# Nanobody substitutions against a Pleosporales SH3 domain-containing protein

A protein surface that mixes charged and nonpolar side chains sets a binder two competing tasks. Covering the nonpolar groups is favorable, but doing so can strip water from neighboring charges, which then need new partners. That was the problem posed by this target, an SH3 domain-containing protein from Pleosporales, whose sequence here may represent just one domain. The binder was a 122-residue nanobody (VHH).

Target sequence: MSNTPRRPRLQPRPIRVKAIHAFSAQRSSELSLSPGDEIVVCEINEIGWTFGRCLANGRSGWFPITYTEDVGVEMTLERL

Starting nanobody: QVQLVESGGGSAQPGGSLRLSCAVSGSISIILRMGWFRQAPGKQRELVARIRNLDDSTNYADSVKGRFTISRDNGWNTVYLQSNSLKPEDSAVYYCNVRVVLSGTPGIDYYWGQGTQVTVSS

The two are predicted to dock like this:
Amino acid sequence: MSNTPRRPRLQPRPIRVKAIHAFSAQRSSELSLSPGDEIVVCEINEIGWTFGRCLANGRSGWFPITYTEDVGVEMTLERL
Amino acid sequence: QVQLVESGGGSAQPGGSLRLSCAVSGSISIILRMGWFRQAPGKQRELVARIRNLDDSTNYADSVKGRFTISRDNGWNTVYLQSNSLKPEDSAVYYCNVRVVLSGTPGIDYYWGQGTQVTVSS
């Protein structure tokens, strides 16, 4: 809690992203990504660090949003 | 908070070219992706082309591959669509779209331009 820049919170609509590039956590608060990992986003700060939970392994942490692409509901809304 | 202004639409003959531009401004921390969509009367809006910030990778609709090229300026302030070898079926309203991380009030959101008409005579 005290080591996290921000408390996780849910977005108004669920946001799901998929990693498109590997990211190696350098701190225990960070989430390592492998390409293809799907993450449920809980919160994003204004510089693009994002807190979420990896669906494959249940781990949570901060990662850079630019290493991911949106999936699911947001992709559908983009088409409309 | 975020404004998108399309330009460069108009009329063309079959085989002609148009270059569309979309200027993006506002309270943006990161542009994640920019793209172009189009909608003809009575049809659903469809993706034409998009470009990603991470690696400049692109995606194109099959119907425009080899004819259209998406690009951006160095600062991610403007996205372009170079539309060559135009066909009557390319006639539509073209919309730019961006996915962004907002500054000031953190969040991920999508913004749409108002559209620019492209008309290719038959």

All structures and binding changes came from a computational model's assessment of each interface, and none was measured. Residues are numbered sequentially along each chain, not by an antibody scheme. Substitutions always refer to the binder, and each variant was made from and compared with the parent sequence, meaning the best design up to that point.

## The three CDR loops

The starting nanobody had no reliably modelled position on the target. I30V+Y110F, which paired a substitution in CDR1 with one in CDR3, was predicted to bind more weakly than this sequence. It shortened one aliphatic side chain and removed the hydroxyl from an aromatic one. The variant was not placed with confidence either, so no contact could account for the decline, and the two substitutions could not be judged separately.

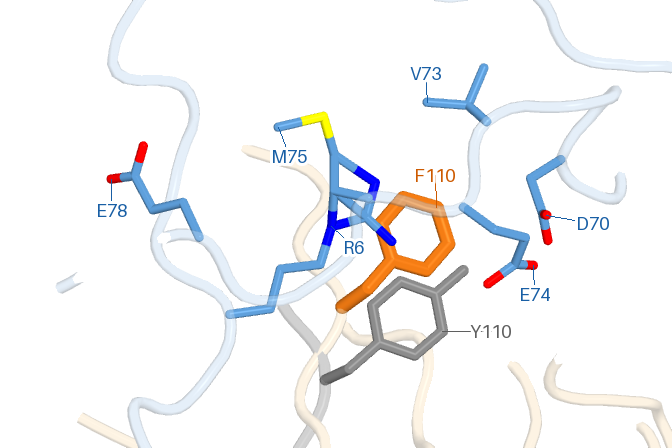
Y110F near target R6, D70, V73 and E74, with the old side chain in gray, the new one in orange and the target's residues in blue. Here and below, any dashes link polar atoms that lie close in one sampled model; the text goes by what most predictions agree on, which may be fewer bonds.

P106D, in CDR3, scored below the parent sequence. Aspartate added a negative charge and released the backbone constraint imposed by proline. With the binding geometry uncertain both before and after, there was no telling which change mattered.

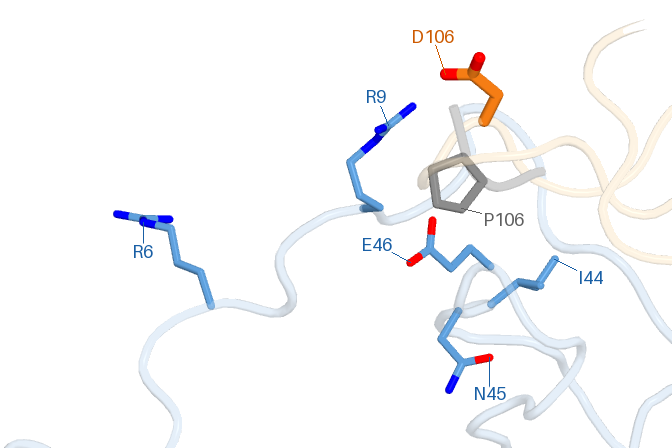
P106D with target R6, R9, I44, N45 and E46.

L102D, also in CDR3, was predicted to be neutral. Exchanging a nonpolar side chain for a carboxylate is a substantial chemical change, but the complex remained poorly defined and offered no contacts to interpret. The starting sequence stayed as the parent.

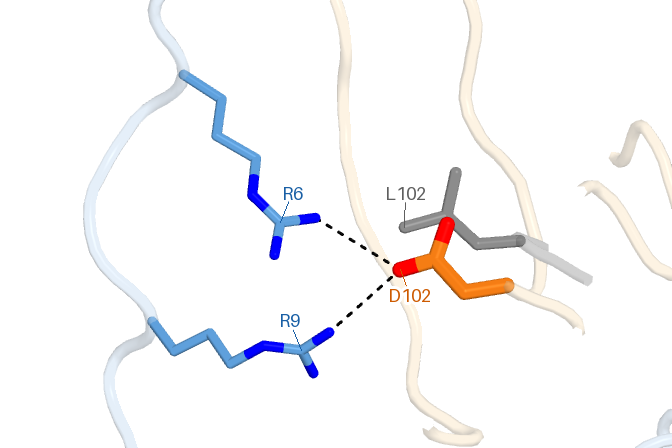
L102D with target R6 and R9.

In CDR2, L54E was predicted to be deleterious. Glutamate is much more costly to bury than leucine, which would matter if this position met a nonpolar surface. That remained a conjecture, since neither sequence settled into a dependable orientation.

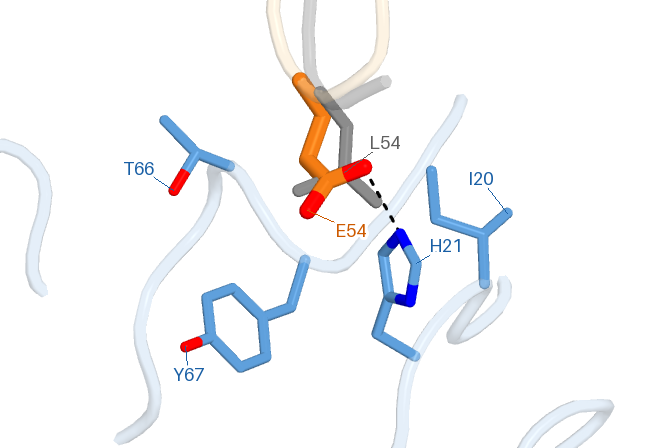
L54E with target I20, H21, T66 and Y67.

## Binder positions 52 and 33

R52W, in CDR2, was predicted to bind more tightly and became the parent sequence. The model now placed the nanobody with confidence, and W52 formed a hydrogen bond to E69 on a target strand. Tryptophan combines a broad, rigid ring with an NH donor, so it can cover surface while giving a carboxylate a partner. Arginine can also donate hydrogen bonds, which suggested that the ring's shape and nonpolar area were part of the advantage.

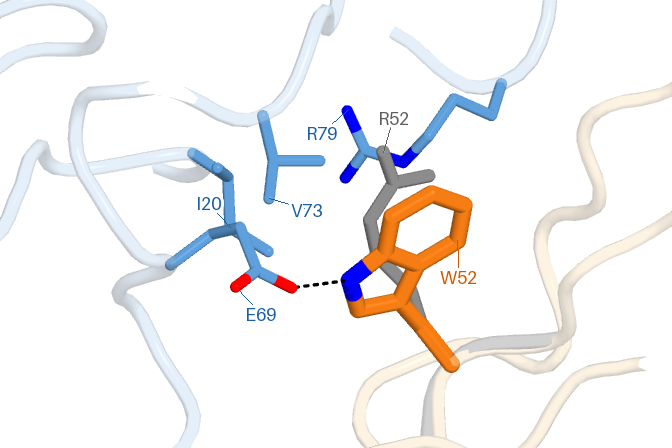
R52W with target I20, E69, V73 and R79, the old binder laid onto the new pose.

The CDR1 substitution R33H scored far below this new parent. Binder R33 had rested against target E69 and formed salt bridges with both E69 and D70, whereas the histidine variant could no longer be positioned reliably. Histidine is shorter and mostly uncharged at neutral pH. It probably supplied neither the reach nor the positive charge that these adjacent carboxylates called for.

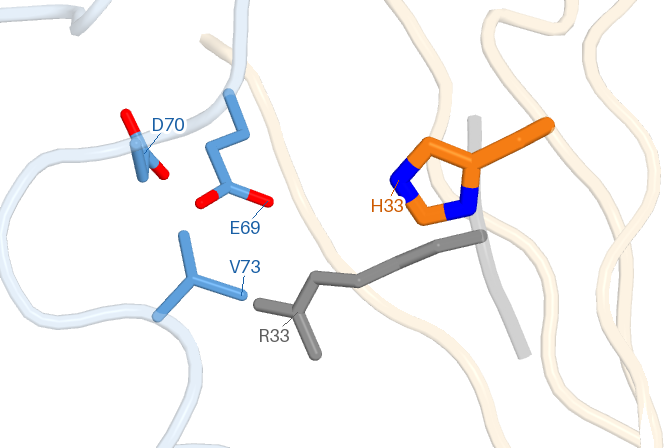
R33H with target E69, D70 and V73.

## The target's loops and short helix

S57R, in CDR2, was predicted to bind far more tightly and was carried forward alongside R52W. Serine had only grazed target R79. Arginine hydrogen-bonded to the backbone of target I20 and T76 and packed against I20 and E78, linking two loop regions that are distant in sequence. Its length and its donor-rich tip plausibly explained the gain, because backbone carbonyls can accept hydrogen bonds from arginine just as acidic side chains can.

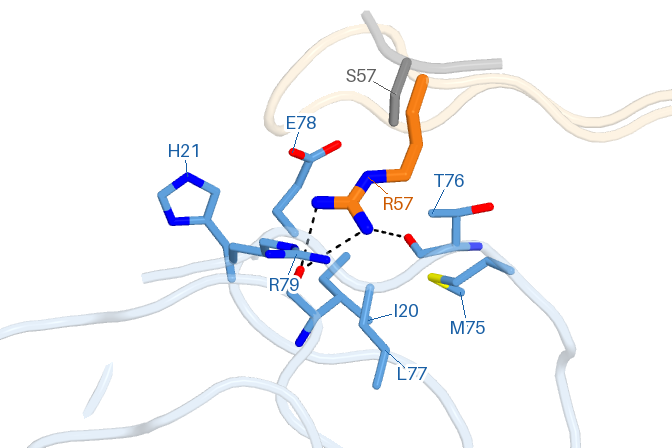
S57R with target I20, H21, M75, T76, E78 and R79.

P106R put an arginine into CDR3 and was predicted to be deleterious. Proline had made only marginal contact with target I44, and arginine found no persistent partner. So small a contact loss explained little. Since aspartate had also scored below proline here, albeit in an earlier parent, the ring may have been useful for shaping the loop.

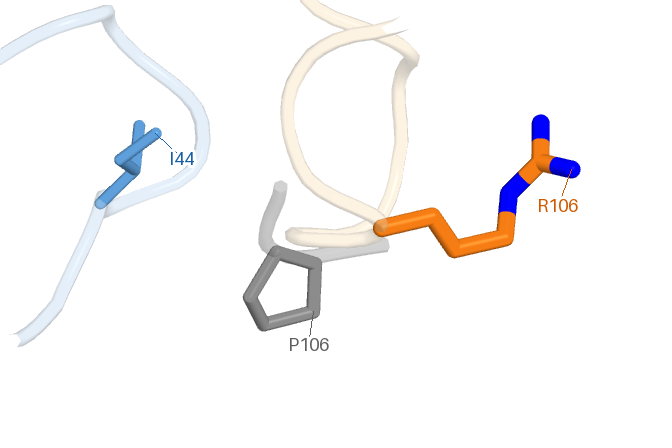
P106R with target I44.

Binding was predicted to be much weaker with L32P, in CDR1. Leucine had packed against I65 and T66 in the target's short helix, while proline kept only T66, and the nanobody shifted. Binder V101 gained contact with target G48, but binder R33, W52 and L54 lost their packing against target E69, M75 and I20, respectively. Proline's shorter reach and restricted backbone may together have unseated CDR1, with consequences extending into CDR2.

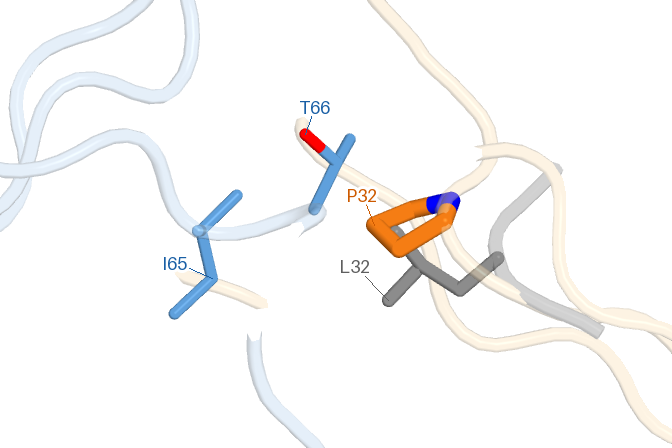
L32P with target I65 and T66.

The combination R57S+L102D scored far below the parent sequence. Back at serine, position 57 lost its backbone hydrogen bonds and its packing on target I20 and E78, and lay against R79 instead. In CDR3, L102 had just brushed target E46, and aspartate made no lasting contact. The earlier gain from S57R alone made the reversal a likely contributor. L102D could not be cleared, however, as its neutral result had come from a parent with no defined binding orientation.

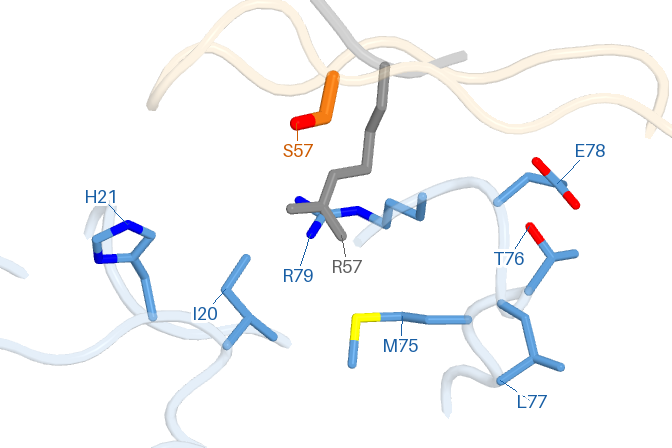
R57S with target I20, H21, M75, T76, E78 and R79.

## The acidic strand and the surface facing CDR2

W52F was predicted to be strongly deleterious. In the parent sequence, which now included R57, tryptophan packed against target I20, V73 and M75 while hydrogen-bonding to E69. With phenylalanine, the model lost confidence in the arrangement of the complex. Aromatic character alone was evidently insufficient: phenylalanine has a smaller ring and no side-chain donor. Taken with the original arginine, this suggested that the position needed a large flat surface and a donor together.

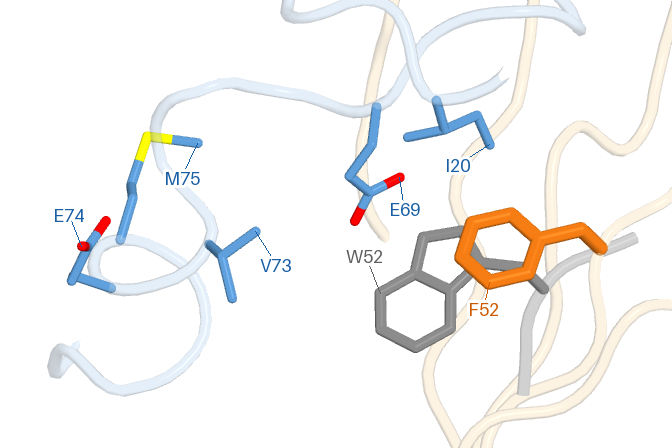
W52F with target I20, E69, V73 and M75.

R57Y was predicted to bind more weakly than the parent. Tyrosine packed against target H21 and L77 in a shifted complex, in place of arginine's contacts with I20, T76 and E78. Although bulky enough to reach the target, it did not reproduce the backbone hydrogen bonds. A stiff ring ending in a hydroxyl appeared to suit this space less well than a flexible, positively charged donor.

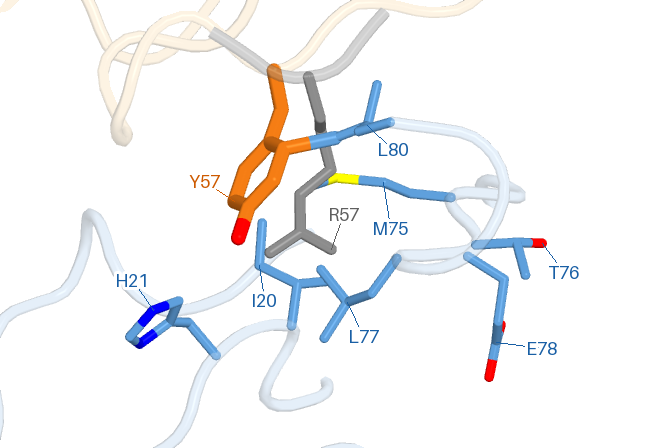
R57Y with target I20, H21, T76, L77 and E78.

The CDR3 substitution Y110R came out as neutral in the prediction and was not retained. Tyrosine had packed against target D70 and hydrogen-bonded to it, and arginine formed a salt bridge with the same residue. Elsewhere, binder R33 lost its packing on target E69, and binder R57 lost both its hydrogen bond to the T76 backbone and its packing on E78. These losses may have offset any benefit from the new charge pair.

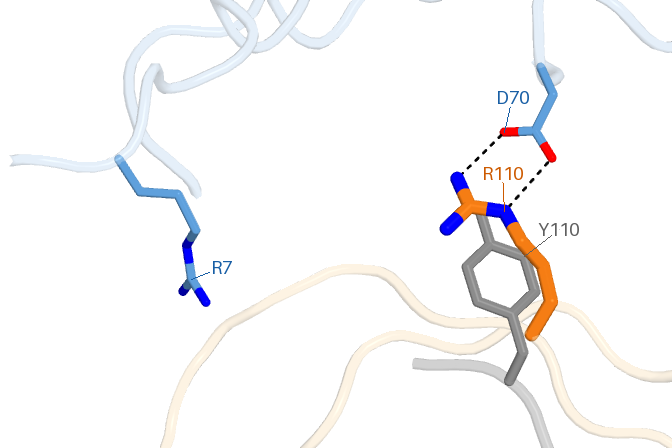
Y110R with target R7 and D70.

D55P, in CDR2, scored far below the parent sequence. Aspartate had made only glancing contact with target H21 and E78, yet the proline variant had no trustworthy placement. Those contacts were too slight to explain the result. A more plausible cause was the backbone, since proline removes an amide NH and restricts conformation in the loop that presents binder W52 and R57.

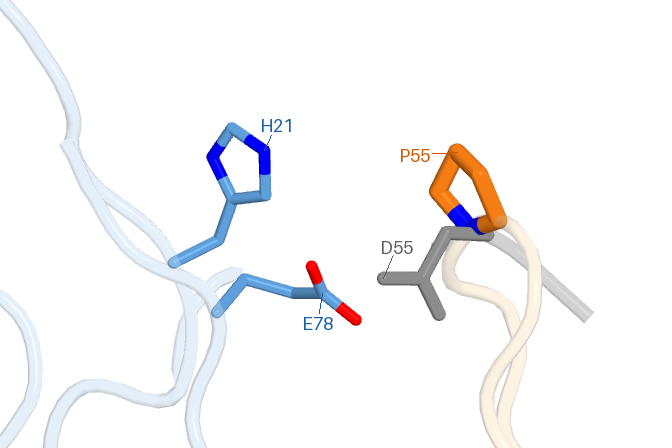
D55P with target H21 and E78, the variant laid onto the earlier design's pose.

R57N+R99L, spanning CDR2 and CDR3, was predicted to bind far more weakly. In the parent, R57 had hydrogen-bonded to the target backbone at I20 and T76, while R99 had packed against target E69 and D70 and formed salt bridges with both. The variant could not be placed confidently. Asparagine retains donors but lacks arginine's reach, and leucine offers nothing to a carboxylate. Either loss could have been damaging, and their shares were not separable.

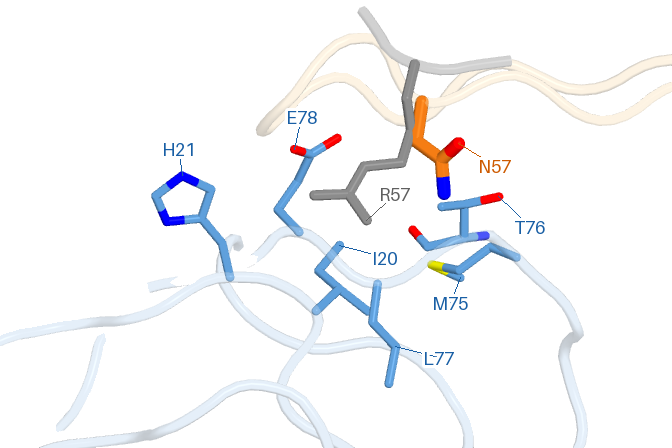
R57N with target I20, H21, T76 and E78, the variant laid onto the earlier design's pose.

## The helix face and the interface periphery

L32Q was predicted to be deleterious. Leucine's packing on target I65 and T66 gave way to a hydrogen bond from glutamine to the backbone of T68, and binder G107 gained a backbone-to-backbone hydrogen bond with target I44. Meanwhile, binder R33 and L54 lost packing on target E69 and I20, and binder R57 lost its bond to T76. New hydrogen bonds thus did not guarantee a better design. As with proline, giving up leucine's nonpolar fit against the helix seemed to disturb contacts well beyond position 32.

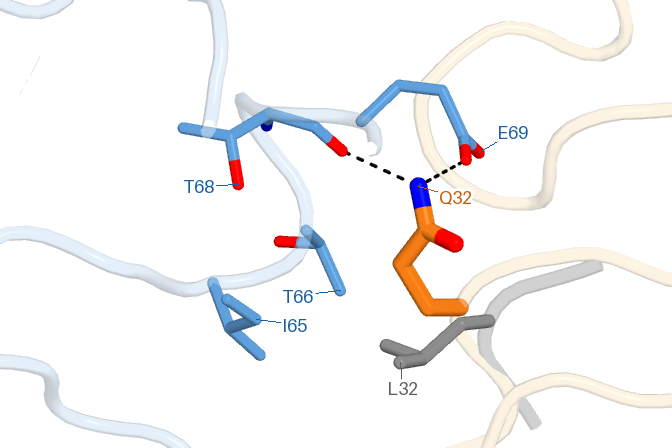
L32Q with target I65, T66, T68 and E69.

N53R+Y111G, in CDR2 and CDR3, scored above the parent sequence and was adopted. Neither position had a persistent target contact before or after substitution. The new contacts appeared at binder P106, which packed against target N45 and E46. An indirect adjustment of CDR3 was one possible explanation, but the contacts did not establish a cause, and neither substitution was tested alone.

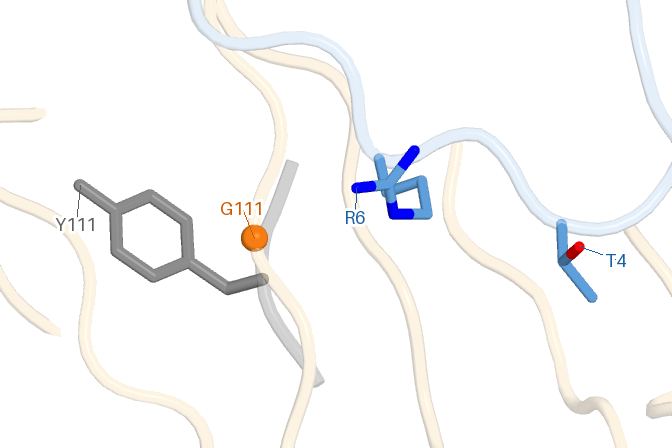
Y111G with target T4 and R6.

## The assembled interface

The best design carried R52W+N53R+S57R+Y111G. It was predicted to bind far more tightly than the starting nanobody, although its modelled interface was only moderately confident.

Final nanobody: QVQLVESGGGSAQPGGSLRLSCAVSGSISIILRMGWFRQAPGKQRELVARIWRLDDRTNYADSVKGRFTISRDNGWNTVYLQSNSLKPEDSAVYYCNVRVVLSGTPGIDYGWGQGTQVTVSS

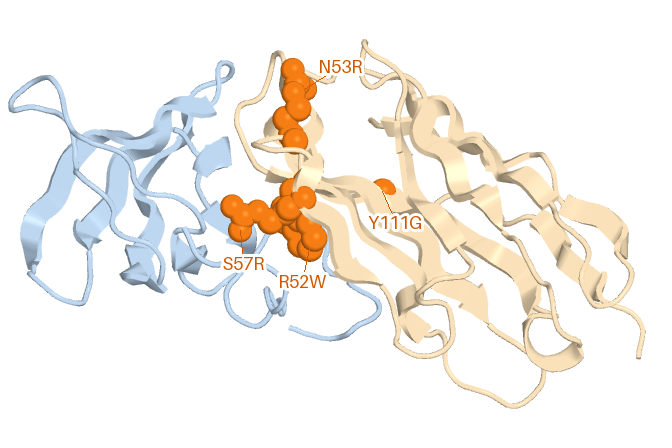
The whole final complex, with the target in pale blue, the binder in pale orange and side chains that differ from the start as orange spheres.

The predictions favored positive charge and hydrogen-bond donors around target E69 and D70. In the final model, binder R33 formed a salt bridge with E69, and binder R99 with both E69 and D70. The need for a long cationic side chain was clearest at 33, because 99 was changed only in combination. Position 110 accommodated either tyrosine or arginine as a partner for D70.

Beside these charges, the predictions favored tryptophan at binder position 52, donating to target E69 while covering V73 and M75. At 57 they favored arginine, which in the final model reached the backbone of target I20 and packed against I20 and M75. Nonpolar side chains completed the fit, with binder L32 against target I65 and T66, L54 against I20, H21 and Y67, and P106 against N45 and E46.

The changes to avoid, by these predictions, were histidine at 33, a smaller ring without a donor at 52, and a short side chain or tyrosine at 57. Also disfavored were proline at 32 or 55, glutamine at 32, and a charged replacement for P106 or, on less certain evidence, glutamate at 54. Overall, the model preferred long donors directed at the target's carboxylates and exposed backbone, with close nonpolar packing around them and the loop shapes that supported both left intact.